Client: This site on Dikarya prefoldin subunit 6 mixes greasy side chains with glutamates, spread over a helix and neighbouring strands. How can a minibinder cover the nonpolar parts while satisfying the polar ones?

Target sequence: MTALQAKLQAASSEYSKLQLEMSTIVEARQRLDAQHSENELVNAEFTKLTSENTVYKQIGPVLVKQEQDDAKKDVKSRLEFIASEIKRVEAQLQDVQARSDKKKQEVRRVLPVP

Starting binder: SDDDDDDEIIEFEITVGGKTYTITATITELDDLDPDLNKRFILTFRIDSSPDEKEEVLEKVIKKLQEIFGEDLQIRLLYAKGNKIKVIVSR

Folding the sequences together gives this model.
């Protein structure tokens, strides 16, 4: 195996690994988006509530009344947590994209130009 | 106009304390960011039960919904305004 062939194999392998990592991060981002959307829907419904409304929480097979202020607080806390997780995952995605672009450029430098 | 042609309607019965409730629920599907993710929808219906029986009636409605839509159905939100019930679910 020539030195050039070894460098190409190493760069291609690393690029493939980065593509797999990126796919995993994209999937995580999609799951967080779905969770955020669902909790935003719940939060929007809570803005419509009056003192005449009763909110329920499911505990196993049983429904228990939940105080509206506690329910609203829980949804807002969950939204804040999901938003922070989205920011973290976006940073991971940008980092992997940058590393992938750099590795792609390394492969171009190694390949012969026809 | 106030037209709900796109919404589906289901009917089913539940029994609590020897009393039969006919539930007519309007189903509104929700948009998803990714079509490969769980389906989400809203069910809206009315229950004319005593306050003392409402929790048991709702628990049986949820059980019935799981029979209809699958046992993997998850209740994301359930709330009531008087006799009007709204349930947000996903599976």
């Amino acid at each position: 195996m020539t030195a050039l062939q070894a460098k190409l194999q190493a760069a291609s392998s690393e690029y493939s690994k980065l593509q797999l990592e990126m796919s995993t991060i994209v999937e995580a981002r999609q799951r967080l988006d779905a969770q955020h959307s669902e909790n935003e829907l719940v939060n929007a419904e809570f803005t419509k509530l009056t003192s005449e409304n009763t909110v329920y929480k499911q505990i196993g097979p049983v429904l228990v009344k939940q105080e509206q202020d506690d329910a609203k607080k829980d949804v807002k806390s969950r939204l804040e947590f999901i938003a922070s997780e989205i920011k973290r995952v976006e940073a991971q995605l940008q980092d992997v994209q940058a590393r992938s672009d750099k590795k792609k450029q390394e492969v171009r430098r190694v390949l012969p130009v026809p | 106009s106030d037209d709900d042609d796109d919404d589906e309607i289901i009917e089913f019965e539940i029994t609590v304390g020897g009393k039969t409730y006919t539930i007519t629920a309007t189903i509104t599907e929700l948009d998803d960011l990714d079509p490969d993710l769980n389906k989400r929808f809203i069910l809206t219906f009315r229950i004319d039960s005593s306050p003392d029986e409402k929790e048991e009636v709702l628990e049986k409605v949820i059980k019935k919904l799981q029979e209809i839509f699958g046992e993997d159905l998850q209740i994301r939100l359930l709330y009531a305004k008087g006799n009007k019930i709204k349930v947000i679910v996903s599976r």

Consultant: Initially, the binder's fourth strand pairs with the target backbone at Thr54 and Tyr56, its first helix rests on target Tyr56, Val62 and Leu63, and its basic residues meet target Glu38 and Glu45. All structures and outcomes here are computed predictions, with no assay behind them.

Client: Each round makes swaps in the incumbent, the best binder so far. What does Ile75Val do?

Consultant: It ranks about level, so isoleucine stays. Both side chains touch target Gln58, and the extra carbon seems to add little.

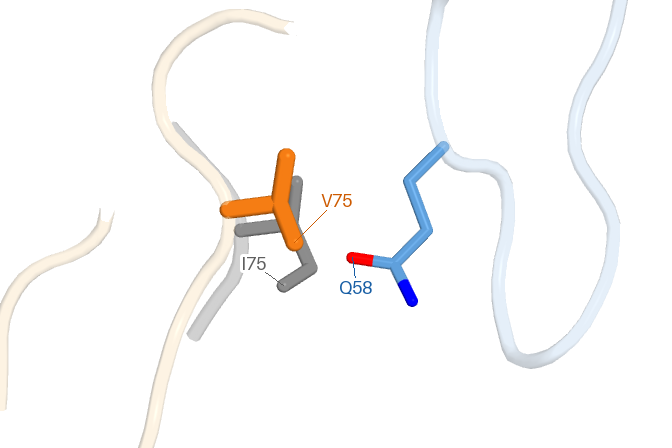
Ile75Val beside target Gln58, with the old side chain gray, the new one orange and target residues blue. Throughout, dashed lines are the polar contacts of just the one model drawn; the discussion ignores those that don't recur across predictions.

Client: And Tyr79Ile, along the same strand?

Consultant: That is a better predicted binder and becomes the incumbent. Tyrosine hydrogen-bonds to target Glu45 and lies against Glu45, Leu49 and Val55; isoleucine keeps only Leu49. The lost contacts don't explain the gain, though β-branched residues generally suit strands.

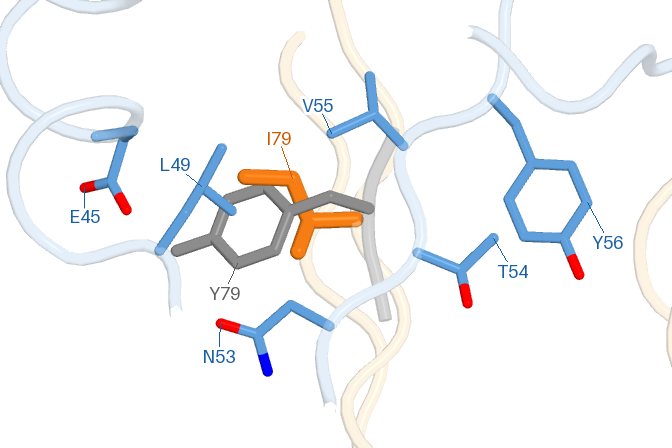
Tyr79Ile with target Glu45, Leu49 and Val55.

Client: How does Leu78Ala fare?

Consultant: It underperforms in silico and is dropped. The backbone bond to target Tyr56 survives, but alanine loses leucine's packing against Tyr56 and Leu63. Binder Glu59 and Ile79 also lose contacts, while Ile75 gains a backbone bond to target Gln58. Leaving the hydrophobic patch less covered is the likely cost.

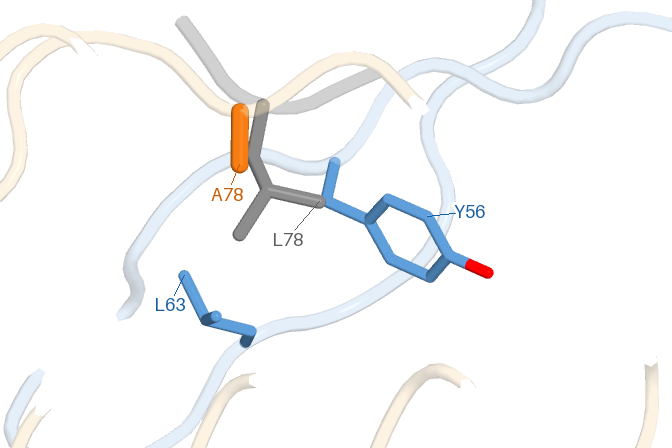
Leu78Ala with target Tyr56 and Leu63.

Client: What about Arg40Leu, on the third strand?

Consultant: It is predicted to be tolerated, without displacing the incumbent. Arginine's hydrogen bond to the backbone of target Ala34 goes; leucine still touches target Glu38 and adds Leu41, which binder Ile42 and Ile88 release. The trade appears even.

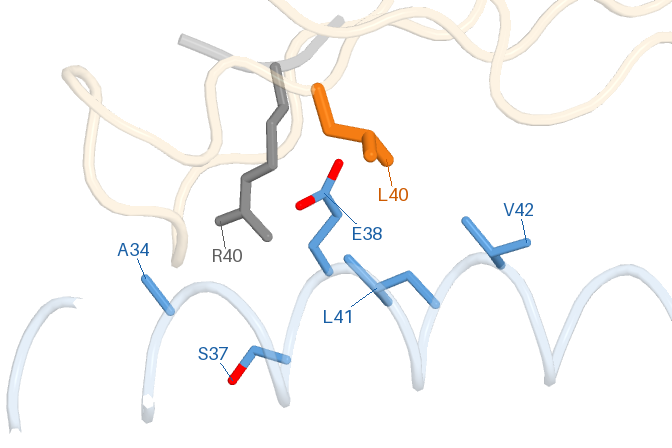
Arg40Leu with target Ala34, Glu38 and Leu41.

Client: And Leu58Met, in the first helix?

Consultant: The ranking hardly moves, so leucine remains. Flexible methionine reaches target Tyr56 as well as Leu63, to no evident benefit.

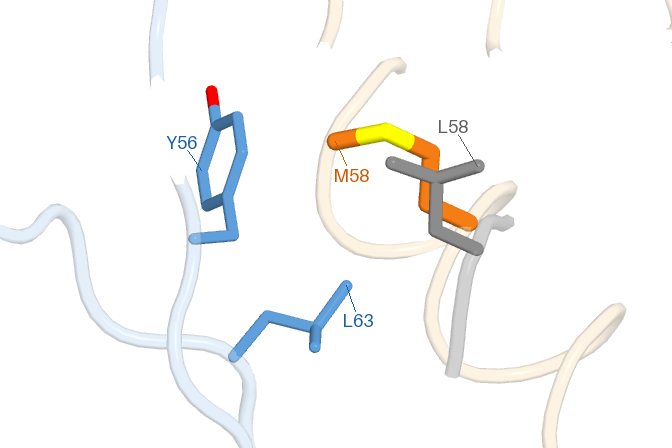
Leu58Met with target Tyr56 and Leu63.

Client: What comes of Ala80Ser?

Consultant: It outperforms the incumbent in silico and is carried forward. The backbone pairing with target Thr54 persists, joined by a backbone hydrogen bond to Asn53. Binder Lys81 gains a salt bridge to target Glu52 and Ile79 reaches Val55, although Ile75 leaves Gln58. Serine may help this end of the strand settle, since no contact is traced to its hydroxyl.

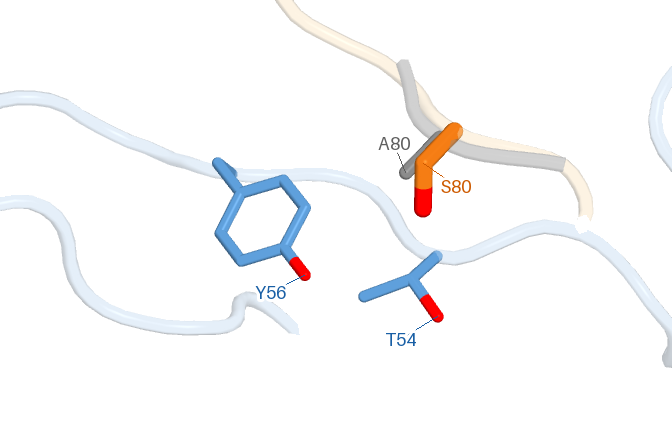
Ala80Ser with target Thr54 and Tyr56.

Client: How about Leu78Met?

Consultant: Its rank is much the same, and it isn't kept. Methionine preserves the backbone bond and the packing on target Tyr56 and Leu63, suggesting that nonpolar bulk matters more here than exact shape.

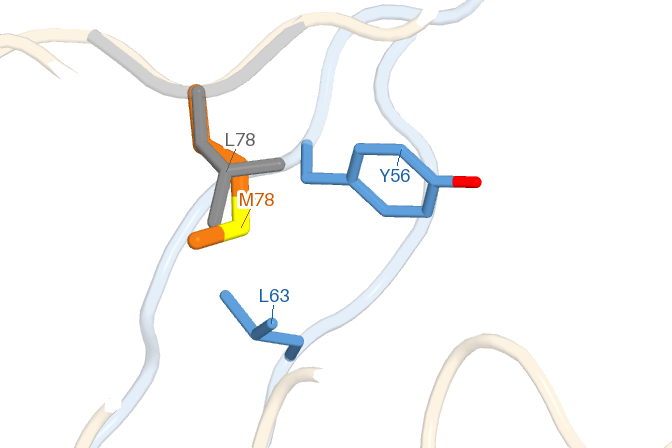
Leu78Met with target Tyr56 and Leu63.

Client: What happens with Asp34Ser+Glu59Phe+Leu78Ser?

Consultant: This is a far poorer predicted binder and is discarded. No reliable placement emerges, so only the old contacts can be read: Asp34 grazes target Gln30, Glu59 lies on Val62 and Leu63 and bonds to the Leu63 backbone, and Leu78 covers Tyr56 and Leu63. Small, polar serine plausibly suits that patch badly, but no swap can be blamed alone.

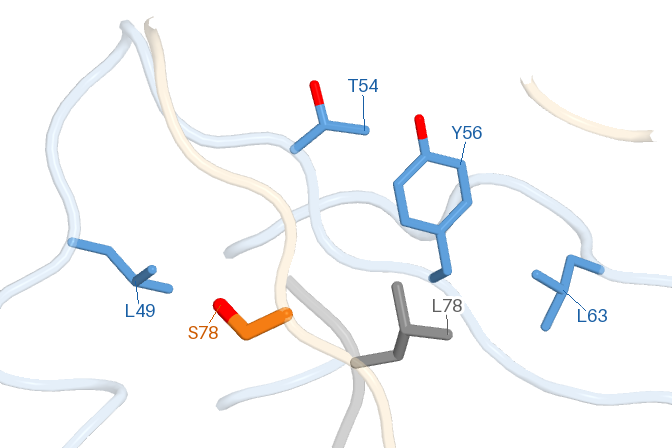
Leu78Ser, laid onto the earlier design's pose, with target Tyr56 and Leu63.

Client: And Val57Ala+Leu77Ala+Leu78Ile?

Consultant: The combination ranks better and takes over as incumbent. Position 57 has no steady target contact either way. Ala77 still touches target Val42 and Phe46 but gives up Glu45, while Ile78 retains leucine's contacts. Among other shifts, binder Ile79 trades target Val55 for Phe46 and Asn53. A smaller residue at 77 might let the strand seat differently, though the credit cannot be divided.

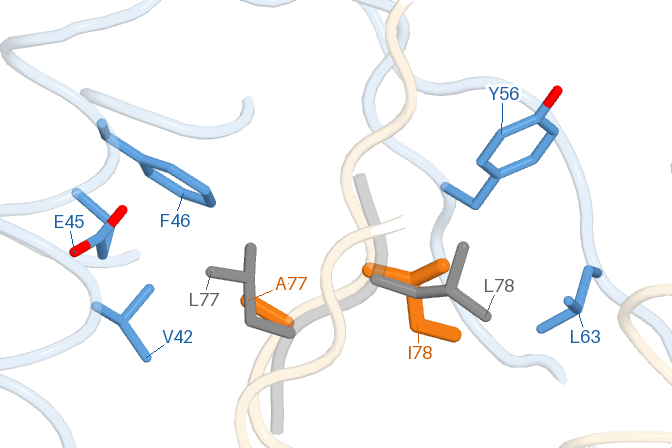
Leu77Ala+Leu78Ile with target Val42, Phe46, Tyr56 and Leu63.

Client: Where does Glu59Val+Arg76Trp+Ile78Ala land?

Consultant: It ranks worse, leaving the incumbent in place. Val59 keeps the packing but cannot make glutamate's bond to the target Leu63 backbone. Trp76 replaces a salt bridge to target Glu38 with a hydrogen bond and touches Asn39. Ala78 loses target Leu63, echoing the earlier alanine result, but all three swaps may contribute.

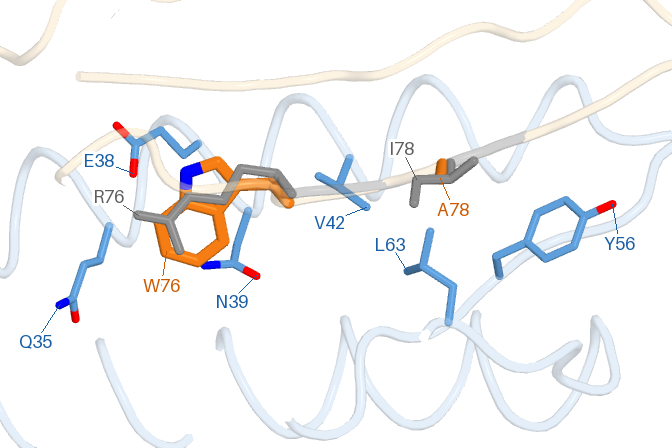
Arg76Trp+Ile78Ala with target Glu38, Asn39, Tyr56 and Leu63.

Client: What does Ile75Val do on this incumbent?

Consultant: Again it is predicted to be tolerated and is not adopted. Either residue only brushes target Gln58, and a new contact between binder Ile62 and target Leu63 makes no apparent difference.

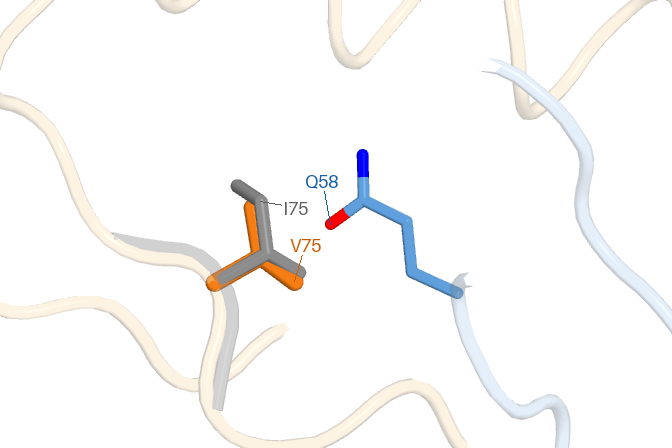
Ile75Val beside target Gln58.

Client: And Leu30Met+Leu37Phe+Arg40Pro?

Consultant: It performs on a par in silico, so the incumbent stands. Met30 keeps target Leu41, whereas Phe37 loses Asp33 and Ala34. Pro40 still rests on target Glu38 and Leu41 but forfeits arginine's hydrogen bonds to Ser37; binder Asn38 also loses its bond to target Glu38. These polar contacts look dispensable.

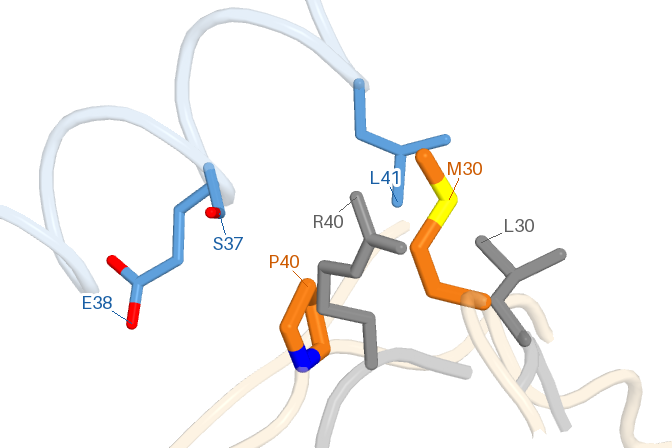
Leu30Met+Arg40Pro with target Ser37, Glu38 and Leu41.

Client: How does Glu59Pro+Ala77Gly+Lys86Tyr rank?

Consultant: Far worse, and it is set aside, with no trustworthy bound arrangement. In the incumbent, Glu59 grips target Leu63, Ala77 meets Val42 and Phe46, and Lys86 pairs with Glu45. Proline can disrupt a helix, glycine can loosen a strand, and tyrosine lacks the positive charge; any of these could be responsible.

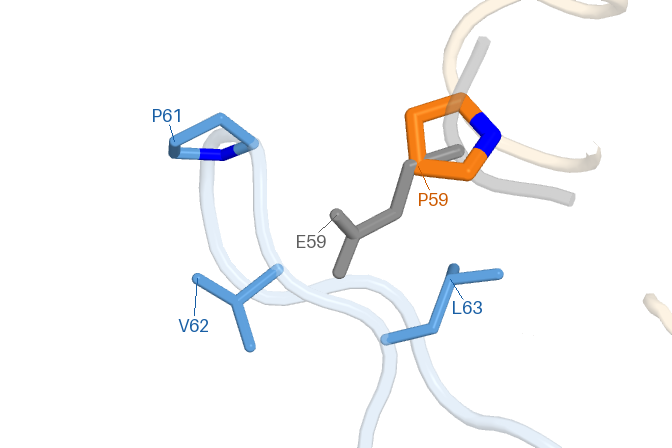
Glu59Pro with target Pro61, Val62 and Leu63.

Client: What about Arg76Leu?

Consultant: The predicted effect is neutral, and arginine is retained. Leucine still lies against target Glu38 without the salt bridge, and a few packing contacts elsewhere lapse. That charge pair apparently adds little, perhaps because water competes for it.

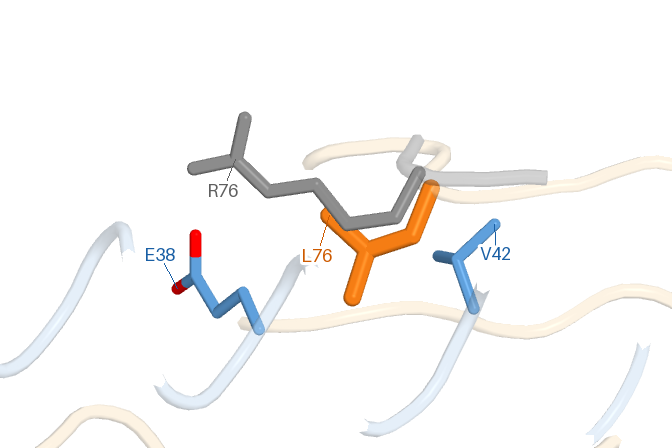
Arg76Leu with target Glu38 and Val42.

Client: And Ile62Val?

Consultant: It ranks alongside the incumbent, which stays. Both residues merely skim target Gln58 and Leu63, so there is probably little to lose.

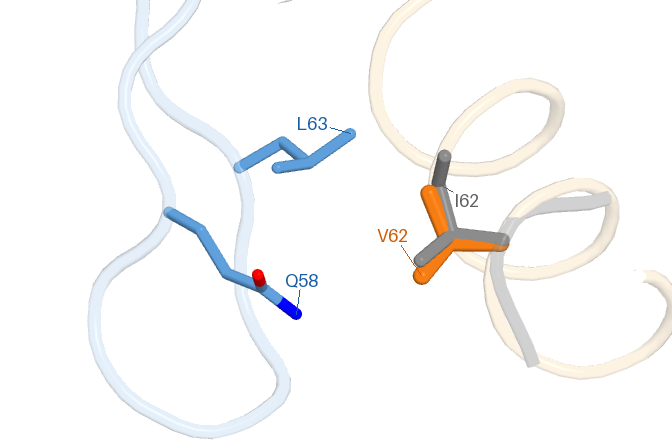
Ile62Val with target Gln58 and Leu63.

Client: What does Ile88Val do, on the fifth strand?

Consultant: It is neither a better nor a poorer predicted binder, so isoleucine remains. Valine holds target Leu41 but loses Val42 and Glu45, and binder Lys86 ends up near the like-charged target Lys48. There seems to be some slack here.

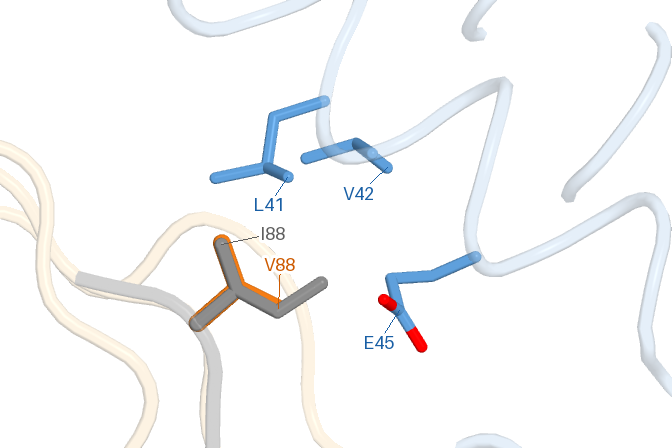
Ile88Val with target Leu41, Val42 and Glu45.

Client: How does Leu58Tyr turn out?

Consultant: It ties in silico and is left behind. Tyrosine keeps target Tyr56 but releases Leu63, which binder Ile62 now touches, possibly compensating.

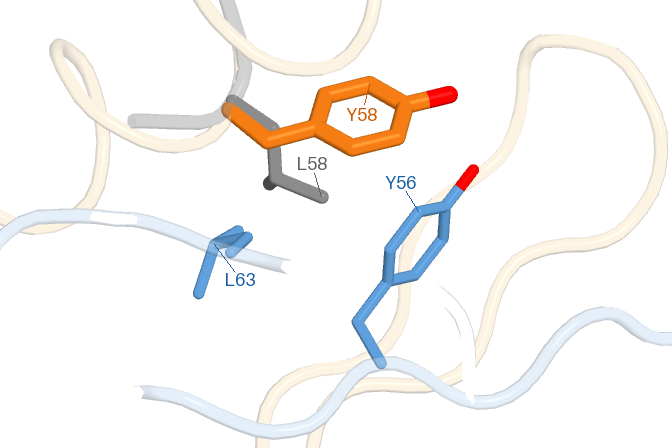
Leu58Tyr with target Tyr56 and Leu63.

Client: And Ala77Ile+Ile78Lys+Ser90Glu?

Consultant: The set is predicted to be severely damaging and is rejected; its position on the target is uncertain. Judging by the old contacts, Ile77 might crowd target Val42 and Phe46, although leucine fitted there earlier. Lys78 would bring charge to the Tyr56 and Leu63 patch, and Glu90 would face target Glu38, serine's hydrogen-bond partner, with a like charge. These explanations remain inseparable.

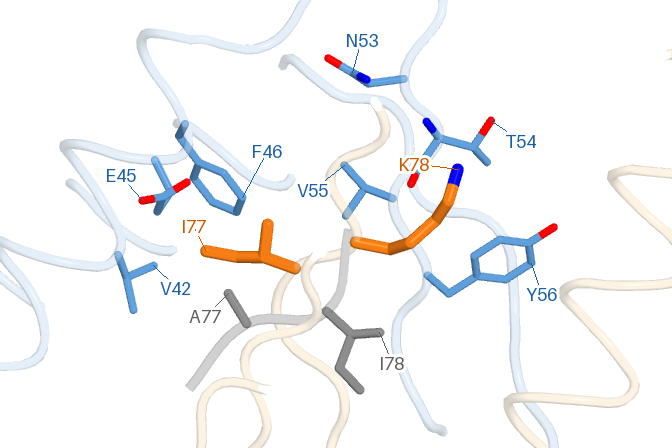
Ala77Ile+Ile78Lys with target Val42, Phe46 and Tyr56.

Client: What of Asn38His+Glu59Asp+Lys81Arg?

Consultant: It underperforms in silico and isn't taken up. His38 exchanges a hydrogen bond to target Glu38 for contact with Ala34, while Arg81 preserves the salt bridge to Glu52. Shorter Asp59 touches target Leu63 but loses Val62 and the bond to the Leu63 backbone. Reduced reach is a plausible cause, though binder Leu37 and Arg40 shed contacts too.

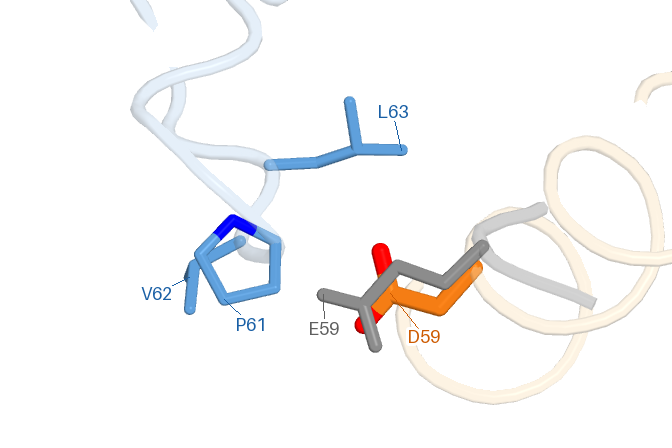
Glu59Asp with target Pro61, Val62 and Leu63.

Client: Which design is best overall?

Consultant: The one carrying Val57Ala+Leu77Ala+Leu78Ile+Tyr79Ile+Ala80Ser. It is a far better predicted binder than the start, with a confidently modelled interface.

Final binder: SDDDDDDEIIEFEITVGGKTYTITATITELDDLDPDLNKRFILTFRIDSSPDEKEEALEKVIKKLQEIFGEDLQIRAIISKGNKIKVIVSR

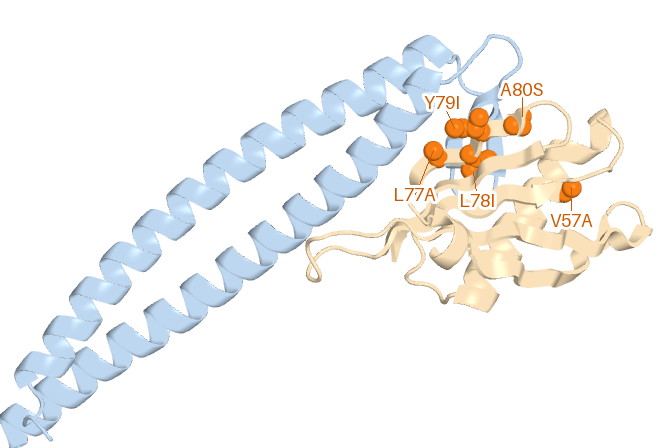
The final complex, with the target pale blue, the binder pale orange and side chains differing from the start as orange spheres.

Client: So what does this target want from a binder?

Consultant: The predictions favor a strand that pairs with the target backbone at Thr54 and Tyr56, with a sizeable nonpolar residue at binder position 78, such as leucine, methionine or isoleucine, covering target Tyr56 and Leu63. They prefer isoleucine to tyrosine at 79, beside target Leu49, and serine to alanine at 80. Alanine suffices at 77, against target Val42 and Phe46.

Binder Glu59 is worth keeping for its reach to the target Leu63 backbone: every variant replacing it ranks worse, though always with other swaps present. Binder Lys81, Lys86 and Ser90 complement target Glu52, Glu45 and Glu38, but their individual worth is untested. Binder positions 40, 58, 62, 75, 76 and 88 accept nonpolar alternatives without predicted gain.

The clearest thing to avoid is shrinking position 78 to alanine. On weaker evidence from combined swaps, the predictions also disfavor polar or charged residues there, proline at 59, glycine at 77 and an acid at 90 facing target Glu38.